Mutating a nanobody against an antibiotic biosynthesis monooxygenase

The target, an antibiotic biosynthesis monooxygenase from Alphaproteobacteria: MILERALITVKPGQAEAFKAAFALARPHIEGSKGCRKVEMRPGIENPEDFLLLVWWDMLEDHTVGFRQSDAFTQWRAILGPLFAAPPAVVHHEEPL

The starting nanobody binder, numbered sequentially along its chain: DVQLVESGGGLVQAGGSLRVSCAASGRTSRIQVVGWFRQAPGKEREFVAAIDGYYDNAYYADSVKGRFTISRDSAKNTVYLQMNSLKPEDTAVYYCAAVLAGEYSGKLTEKGFSYWGQGTQVTVSS

A model of the two together, with the target as the first chain:
Amino acid sequence: MILERALITVKPGQAEAFKAAFALARPHIEGSKGCRKVEMRPGIENPEDFLLLVWWDMLEDHTVGFRQSDAFTQWRAILGPLFAAPPAVVHHEEPL
Amino acid sequence: DVQLVESGGGLVQAGGSLRVSCAASGRTSRIQVVGWFRQAPGKEREFVAAIDGYYDNAYYADSVKGRFTISRDSAKNTVYLQMNSLKPEDTAVYYCAAVLAGEYSGKLTEKGFSYWGQGTQVTVSS
Repeated sequence: MILERALITVKPGQAEAFKAAFALARPHIEGSKGCRKVEMRPGIENPEDFLLLVWWDMLEDHTVGFRQSDAFTQWRAILGPLFAAPPAVVHHEEPL
Repeated sequence: DVQLVESGGGLVQAGGSLRVSCAASGRTSRIQVVGWFRQAPGKEREFVAAIDGYYDNAYYADSVKGRFTISRDSAKNTVYLQMNSLKPEDTAVYYCAAVLAGEYSGKLTEKGFSYWGQGTQVTVSS
């Protein structure tokens, strides 16, 4: 099991709109093969920065399965318009 | 490795249009973001536009919004910058830049990109 960590900056003034949009987008990623858990955390120091954490069974469930799916098409249509910049995405192994 | 080659620069009158191209080669499937930067004489290199290959989102500097359009042809591994309503202030060397998935920091600044082309000159005459 691996952790996706995505740093998302939303457009100025759009933090509340993004929270609402995430509620609509959430079922698409949670229903994807290999997705175990999804968290979206608003930033404290910068409320327009968001931390997305997604637990996947395997890296390819995210980078291939989800990214090539209709679920991703829906996910990006809902959230993408609110991004101020491309999301910065990395992955981490299991905890030590 | 990724290699970027710009083309399509030239001389154009104010109010005119020009399209510059960025052809990518090498490990192009790993690229997440392709961007355009420009540098006028005596100025710092500044962000112009970028396209995210995953979200198909385009991002623009305020100074070019509504005039410039970035687009991508995945089959040719080429990114285009269509520049309309050109002004003398747009005169610069235009650089293509790229960053790979997993390496992109979230910033659309010069430091956020790992691969650079050699640049193409765009000159807008009054």

All structures and effects described here come from computation, and none has been measured by experiment.

What happens when the binder takes R30S in CDR1 and G53S in CDR2?

Prediction: The modelled interaction is essentially unchanged. Position 30 stays out of contact. S53 adds a backbone hydrogen bond to target R67, but binder D56 loses its salt bridge to target R76, and other hydrogen bonds come and go. These changes may cancel, and the starting design remains the incumbent.

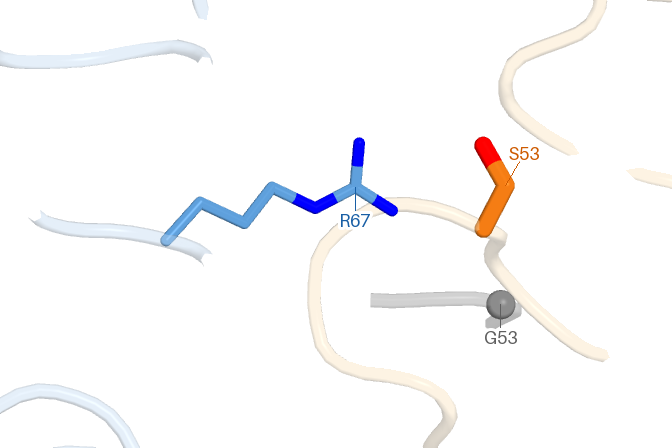
G53S near target R67, with the old side chain gray, the new one orange and target residues blue. The close-ups each come from a single predicted structure, whose polar contacts are dashed; the text counts only contacts that most of the models share.

How about two charge changes in CDR3, K107E and S114K?

Prediction: The pair is computed to be favorable and becomes the incumbent. Neither position touches the target consistently, before or after, and binder Y104 even loses a hydrogen bond to the backbone of target P86. The contacts do not explain the gain.

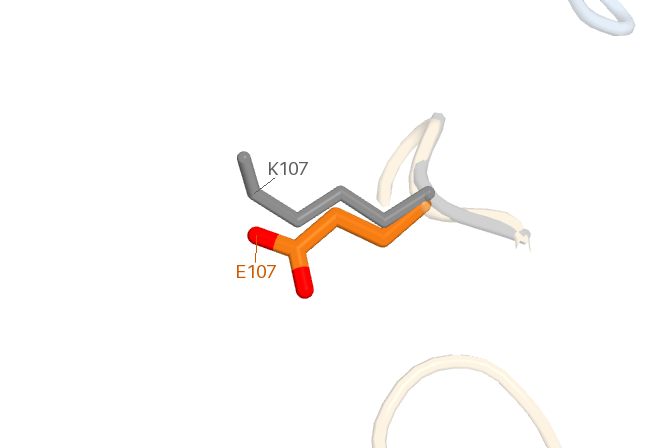
K107E, with no target residue near enough to be drawn.

What do the aliphatic side chains of D52V and Y54L do in CDR2?

Prediction: They greatly destabilize the modelled complex, and no reliable placement emerges. In the incumbent, D52 rests against target P86, while Y54 lies against target R67 and hydrogen-bonds through its backbone to target R76. Disturbing both may unsettle the loop, but the new contacts cannot be read.

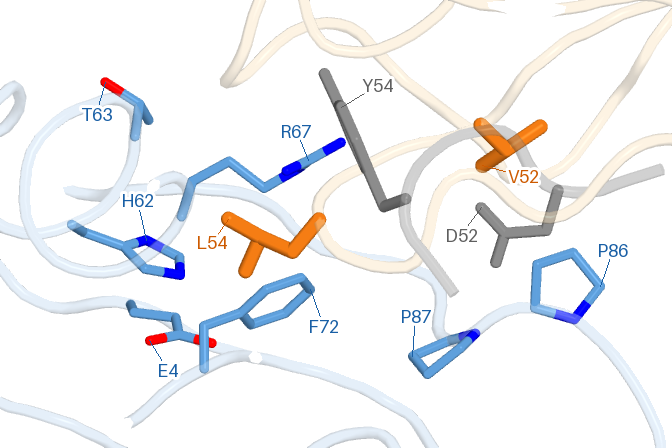
Y54L and D52V with target H62, T63, R67, F72, P86 and P87.

Suppose the same positions take polar residues, D52N and Y54E?

Prediction: This is a large predicted loss. N52 still meets target P86, and E54 keeps the old contacts while adding a salt bridge to target R67. Binder Y55, however, slips off target P87. An attractive charge pair evidently need not compensate for changes to the rest of the loop.

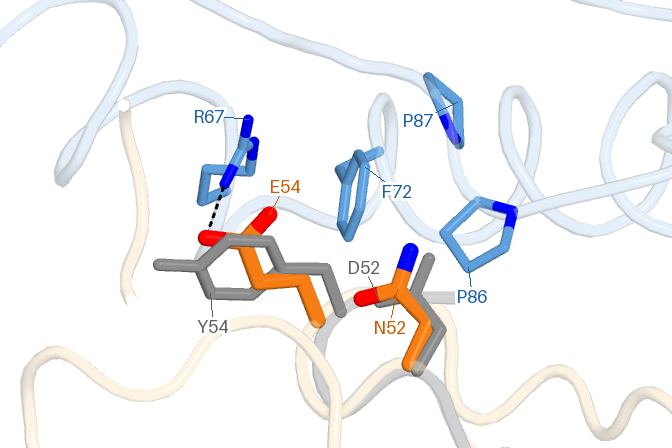
Y54E and D52N with target R67, F72, P86 and P87.

What follows from D56Y in CDR2 with Y104R and S105F in CDR3?

Prediction: The modelled interaction gets much weaker. Y56 trades the salt bridge to target R76 for simple packing. Y104 covered target P86, P87 and A88, whereas R104 only grazes target L7. F105 reaches target P86, apparently too little to replace both an ion pair and a ring on a nonpolar surface.

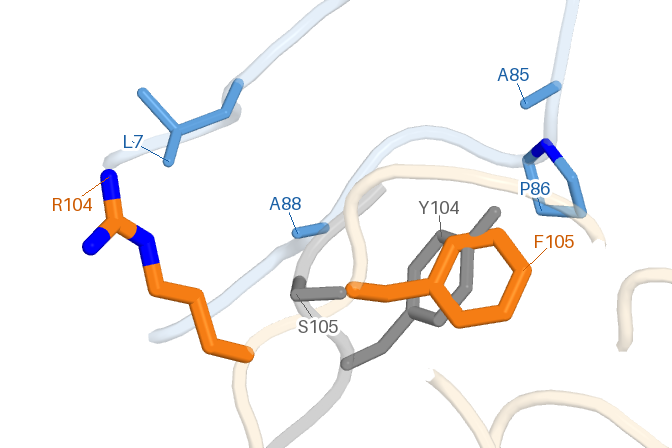
Y104R and S105F with target L7, A85, P86 and A88, the old binder superimposed on the new pose.

And if Y104R is paired with Y54L?

Prediction: The mutant is predicted to impair binding severely. L54 keeps the tyrosine's contacts and adds target F72, but R104 merely brushes target A88, and binder Q32 loses its hydrogen bond to the backbone of target P87. The likelier culprit is arginine, a poor match for the target's prolines, though it is not tested alone.

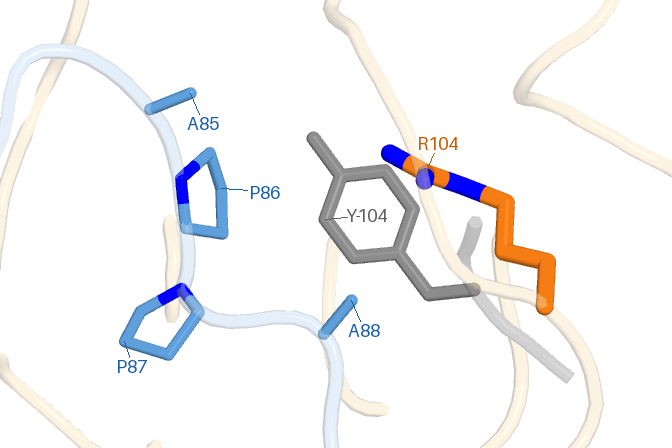
Y104R with target A85, P86, P87 and A88.

How does the complex respond to D52L with Y104W?

Prediction: The combination is computed to be highly unfavorable, and the binder's position becomes uncertain. Both original residues lean on target P86. Enlarging both might crowd that rigid proline, but there are no dependable contacts to confirm this.

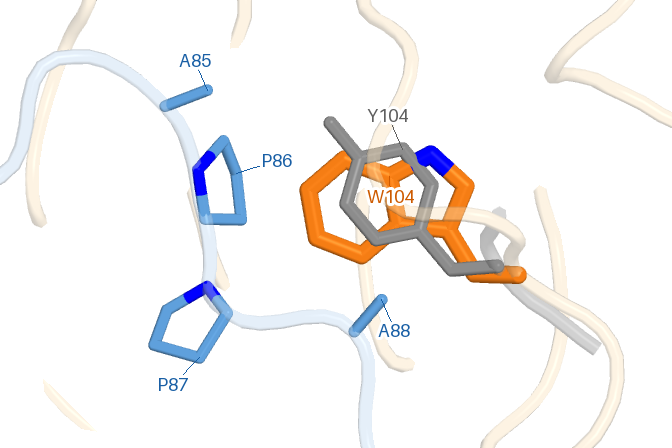
Y104W with target A85, P86, P87 and A88, the mutant superimposed on the earlier design's pose.

What about Y54R and Y59L, both in CDR2?

Prediction: A large predicted loss results, again without a trustworthy binding geometry. Arginine at 54 would bring positive charge toward target R67, and leucine removes the ring that covered target A84, A85 and P86. Either could contribute.

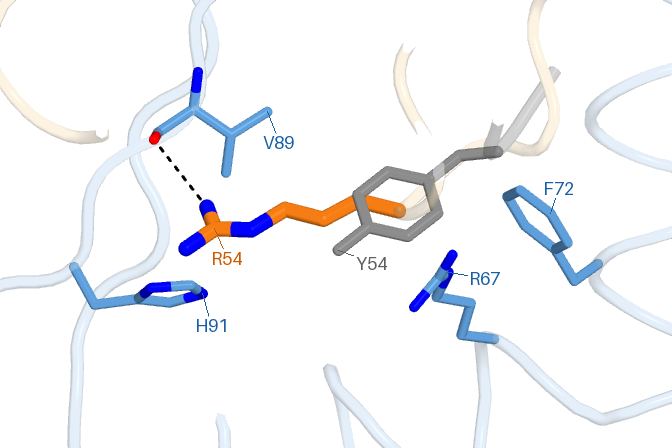
Y54R with target R67, F72, V89 and H91.

What comes of adding two acids to CDR3, A101E and G112D?

Prediction: They are predicted to improve binding, and this mutant becomes the incumbent. A101 had no lasting contact, whereas E101 forms a salt bridge to target R67. D112 stays clear of the target. Binder Y59 and Y104 gain hydrogen bonds to the backbone of target A85 and P87, respectively, and binder S105 gains a backbone hydrogen bond to target R5, although some packing is lost. The salt bridge plausibly helps, since it costs no aromatic residue, but the mutations are not separated.

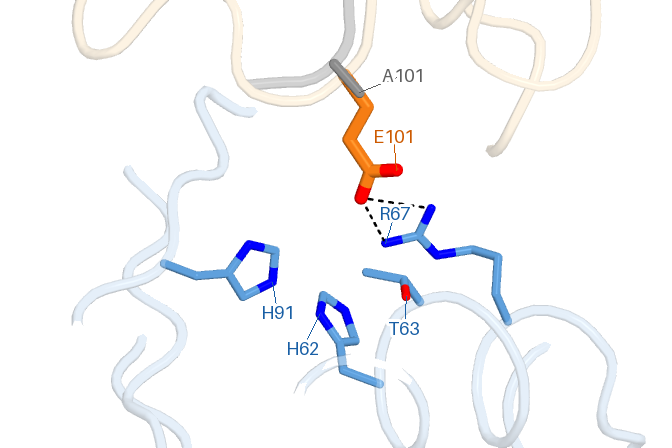
A101E with target H62, T63, R67 and H91.

Where do Y59R in CDR2 and S105N in CDR3 lead?

Prediction: The modelled interaction becomes far weaker. Y59 lay across target A84 to P86 and hydrogen-bonded to the backbone of A85, but R59 only skims that stretch. N105 loses the bond to target R5, and binder Y104 and L108 also shed contacts. A flexible, charged chain seems a poor substitute for the ring.

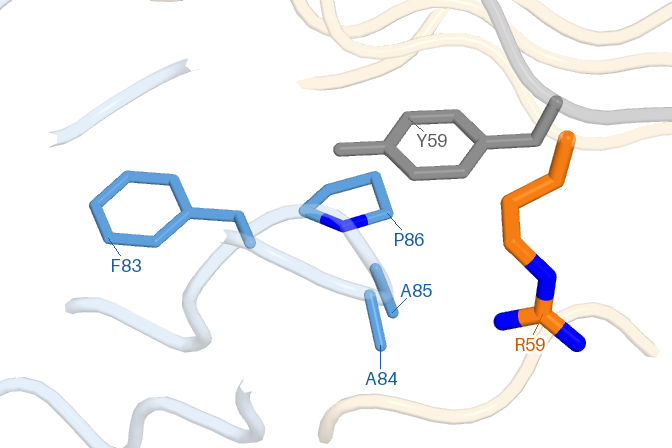
Y59R with target F83, A84, A85 and P86.

What is the effect of one mutation in each CDR, Q32W, Y55L and S105W?

Prediction: Together they are predicted to destabilize the complex greatly. Both tryptophans keep their positions' hydrogen bonds and add packing, W32 with target R67 and V89, W105 with target R5 and H92. Y55, though, nestled among target F72, W75, R76 and F83, hydrogen-bonding to W75. Leucine loses F72 and W75 entirely, suggesting that added bulk elsewhere cannot make up for underfilling this aromatic site.

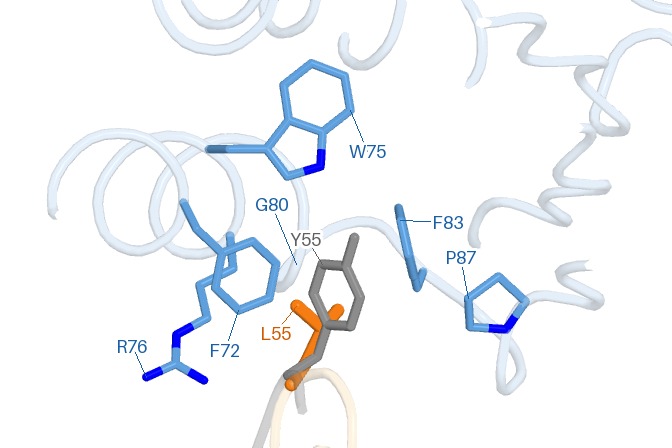
Y55L with target F72, W75, R76, G80, F83 and P87.

Now consider S105W with Y59I and Y104V: what happens?

Prediction: The set is computed to be strongly unfavorable. I59 retains target A85 and P86 but loses A84 and the hydrogen bond. V104 gives up target P87 and makes only glancing contacts, while W105 settles against target V90 and H92. Hydrophobicity alone seems insufficient, as the branched residues lack tyrosine's reach and hydroxyl.

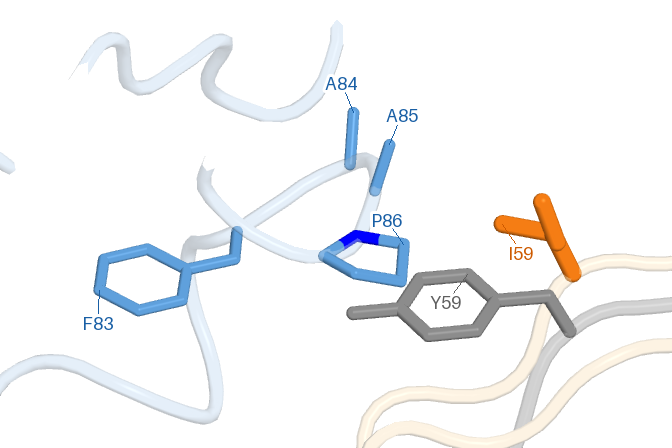
Y59I with target F83, A84, A85 and P86.

How does Y54R fare alongside Y59W?

Prediction: Modelled binding is badly impaired, and the arrangement of the partners is unreliable. Tryptophan keeps position 59 aromatic but changes its size and removes the hydroxyl. Because R54 may again be repelled by target R67, tryptophan's own effect remains unknown.

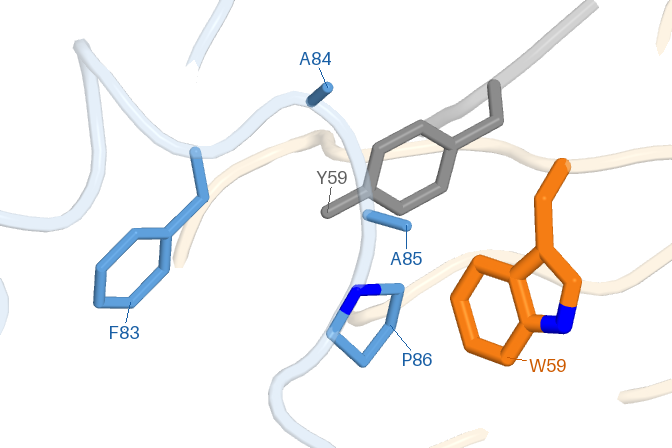
Y59W with target F83, A84, A85 and P86.

What if CDR2 carries D56S and Y59R?

Prediction: This brings a large predicted loss. D56 only grazes target R76 in this incumbent, and S56 has no regular partner. R59 keeps just a faint touch on target A84, and binder L108 leaves target P86. With little contact to lose at 56, the missing tyrosine is the more probable cause.

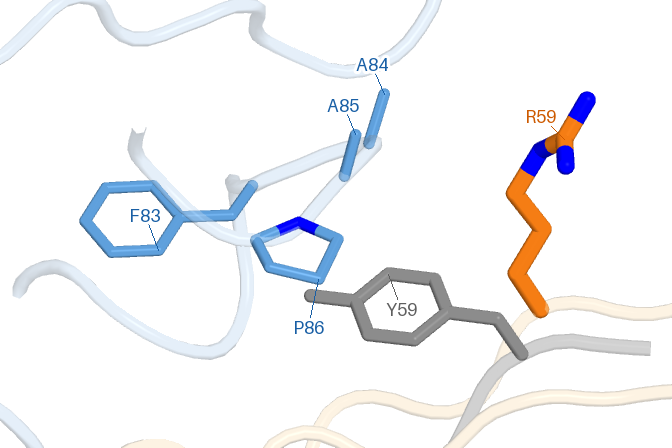
Y59R with target F83, A84, A85 and P86.

What should we expect from Q32H in CDR1 with G53L and Y54F in CDR2?

Prediction: The modelled interaction gets stronger, and these mutations are carried into a new incumbent. F54 keeps the packing against target R67 and the backbone bond to target R76, so the hydroxyl appears dispensable here. H32 loses the hydrogen bond to target P87, L53 makes no persistent contact, and binder Y104 regains its bond to the backbone of target P86. Binder framework residue R72 also comes near the like-charged target R76. These mixed changes do not clearly explain the gain.

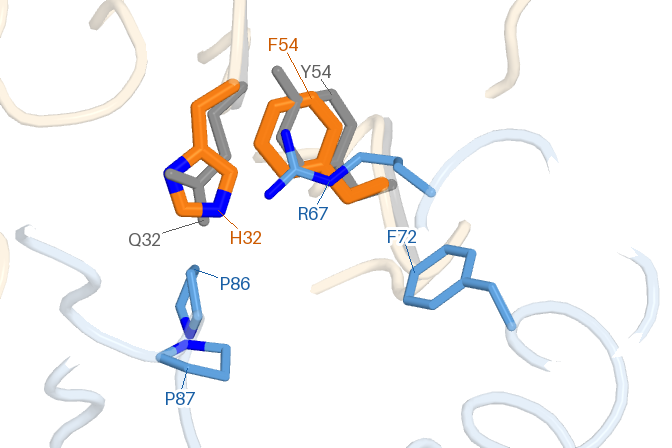
Y54F and Q32H with target R67, F72, P86 and P87.

What do F54W and Y55E do side by side?

Prediction: They are computed to be very unfavorable. W54 preserves the old contacts and adds target V89. E55 abandons target F72, W75, R76 and G80, touching only F83 and P87. Although an arginine is nearby, this site seems to call for a ring rather than a carboxylate.

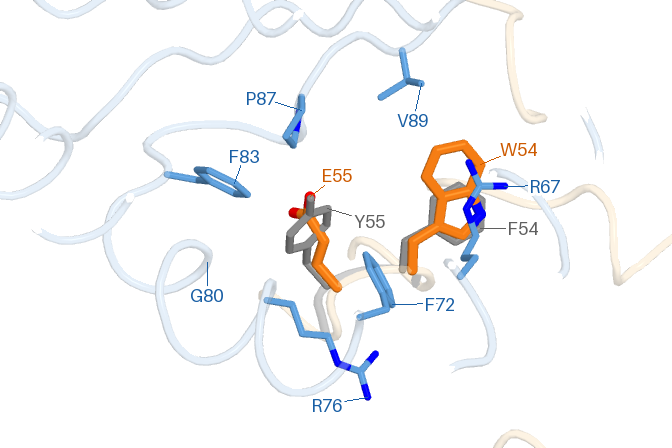
Y55E and F54W with target R67, F72, R76, G80, F83, P87 and V89.

How much do hydroxyls matter when F54Y, Y55F and Y59F are combined?

Prediction: The result is a predicted loss, milder than the others, and the incumbent stays. Y54 makes the same contacts as F54. F55 keeps most of its packing but loses target F72 and the hydrogen bond to target W75. F59 adds target F83 but loses the bond to target A85. The rings probably do much of the work, with one or both lost hydroxyls adding to it.

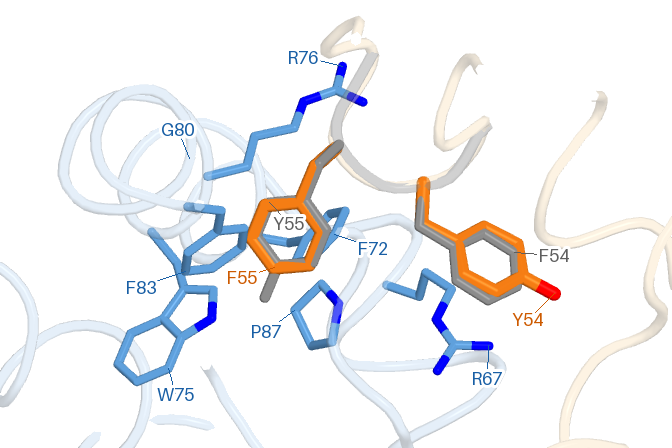
Y55F and F54Y with target R67, F72, W75, R76, G80, F83 and P87.

The best design overall carries Q32H, G53L, Y54F, A101E, K107E, G112D and S114K. It has a confidently modelled interface and is predicted to bind far better than the start.

Its sequence: DVQLVESGGGLVQAGGSLRVSCAASGRTSRIHVVGWFRQAPGKEREFVAAIDLFYDNAYYADSVKGRFTISRDSAKNTVYLQMNSLKPEDTAVYYCAAVLEGEYSGELTEKDFKYWGQGTQVTVSS

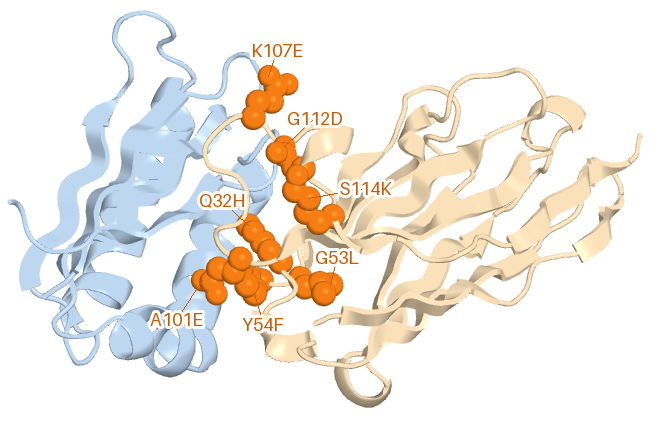
The whole complex, with the target pale blue, the binder pale orange and side chains that differ from the start as orange spheres.

What, then, does this target want? The predictions favor three binder tyrosines that combine packing with hydrogen bonding: Y55 among target F72, W75, R76, G80 and F83, Y59 along target A84 to P86, and Y104 over target P87 and A88. Binder V33, D52 and L108 surround target P86, while N57 and S105 hydrogen-bond to target G80 and R5. For the target's arginines, the predictions favor acids, D56 facing R76 and E101 facing R67, with phenylalanine or tyrosine at binder position 54 against R67.

They disfavor replacing D52 or the three tyrosines, placing either arginine or glutamate at 54, and trading established contacts for bulk elsewhere. Since every mutant combines mutations, these preferences are inferred from patterns rather than shown for any one residue.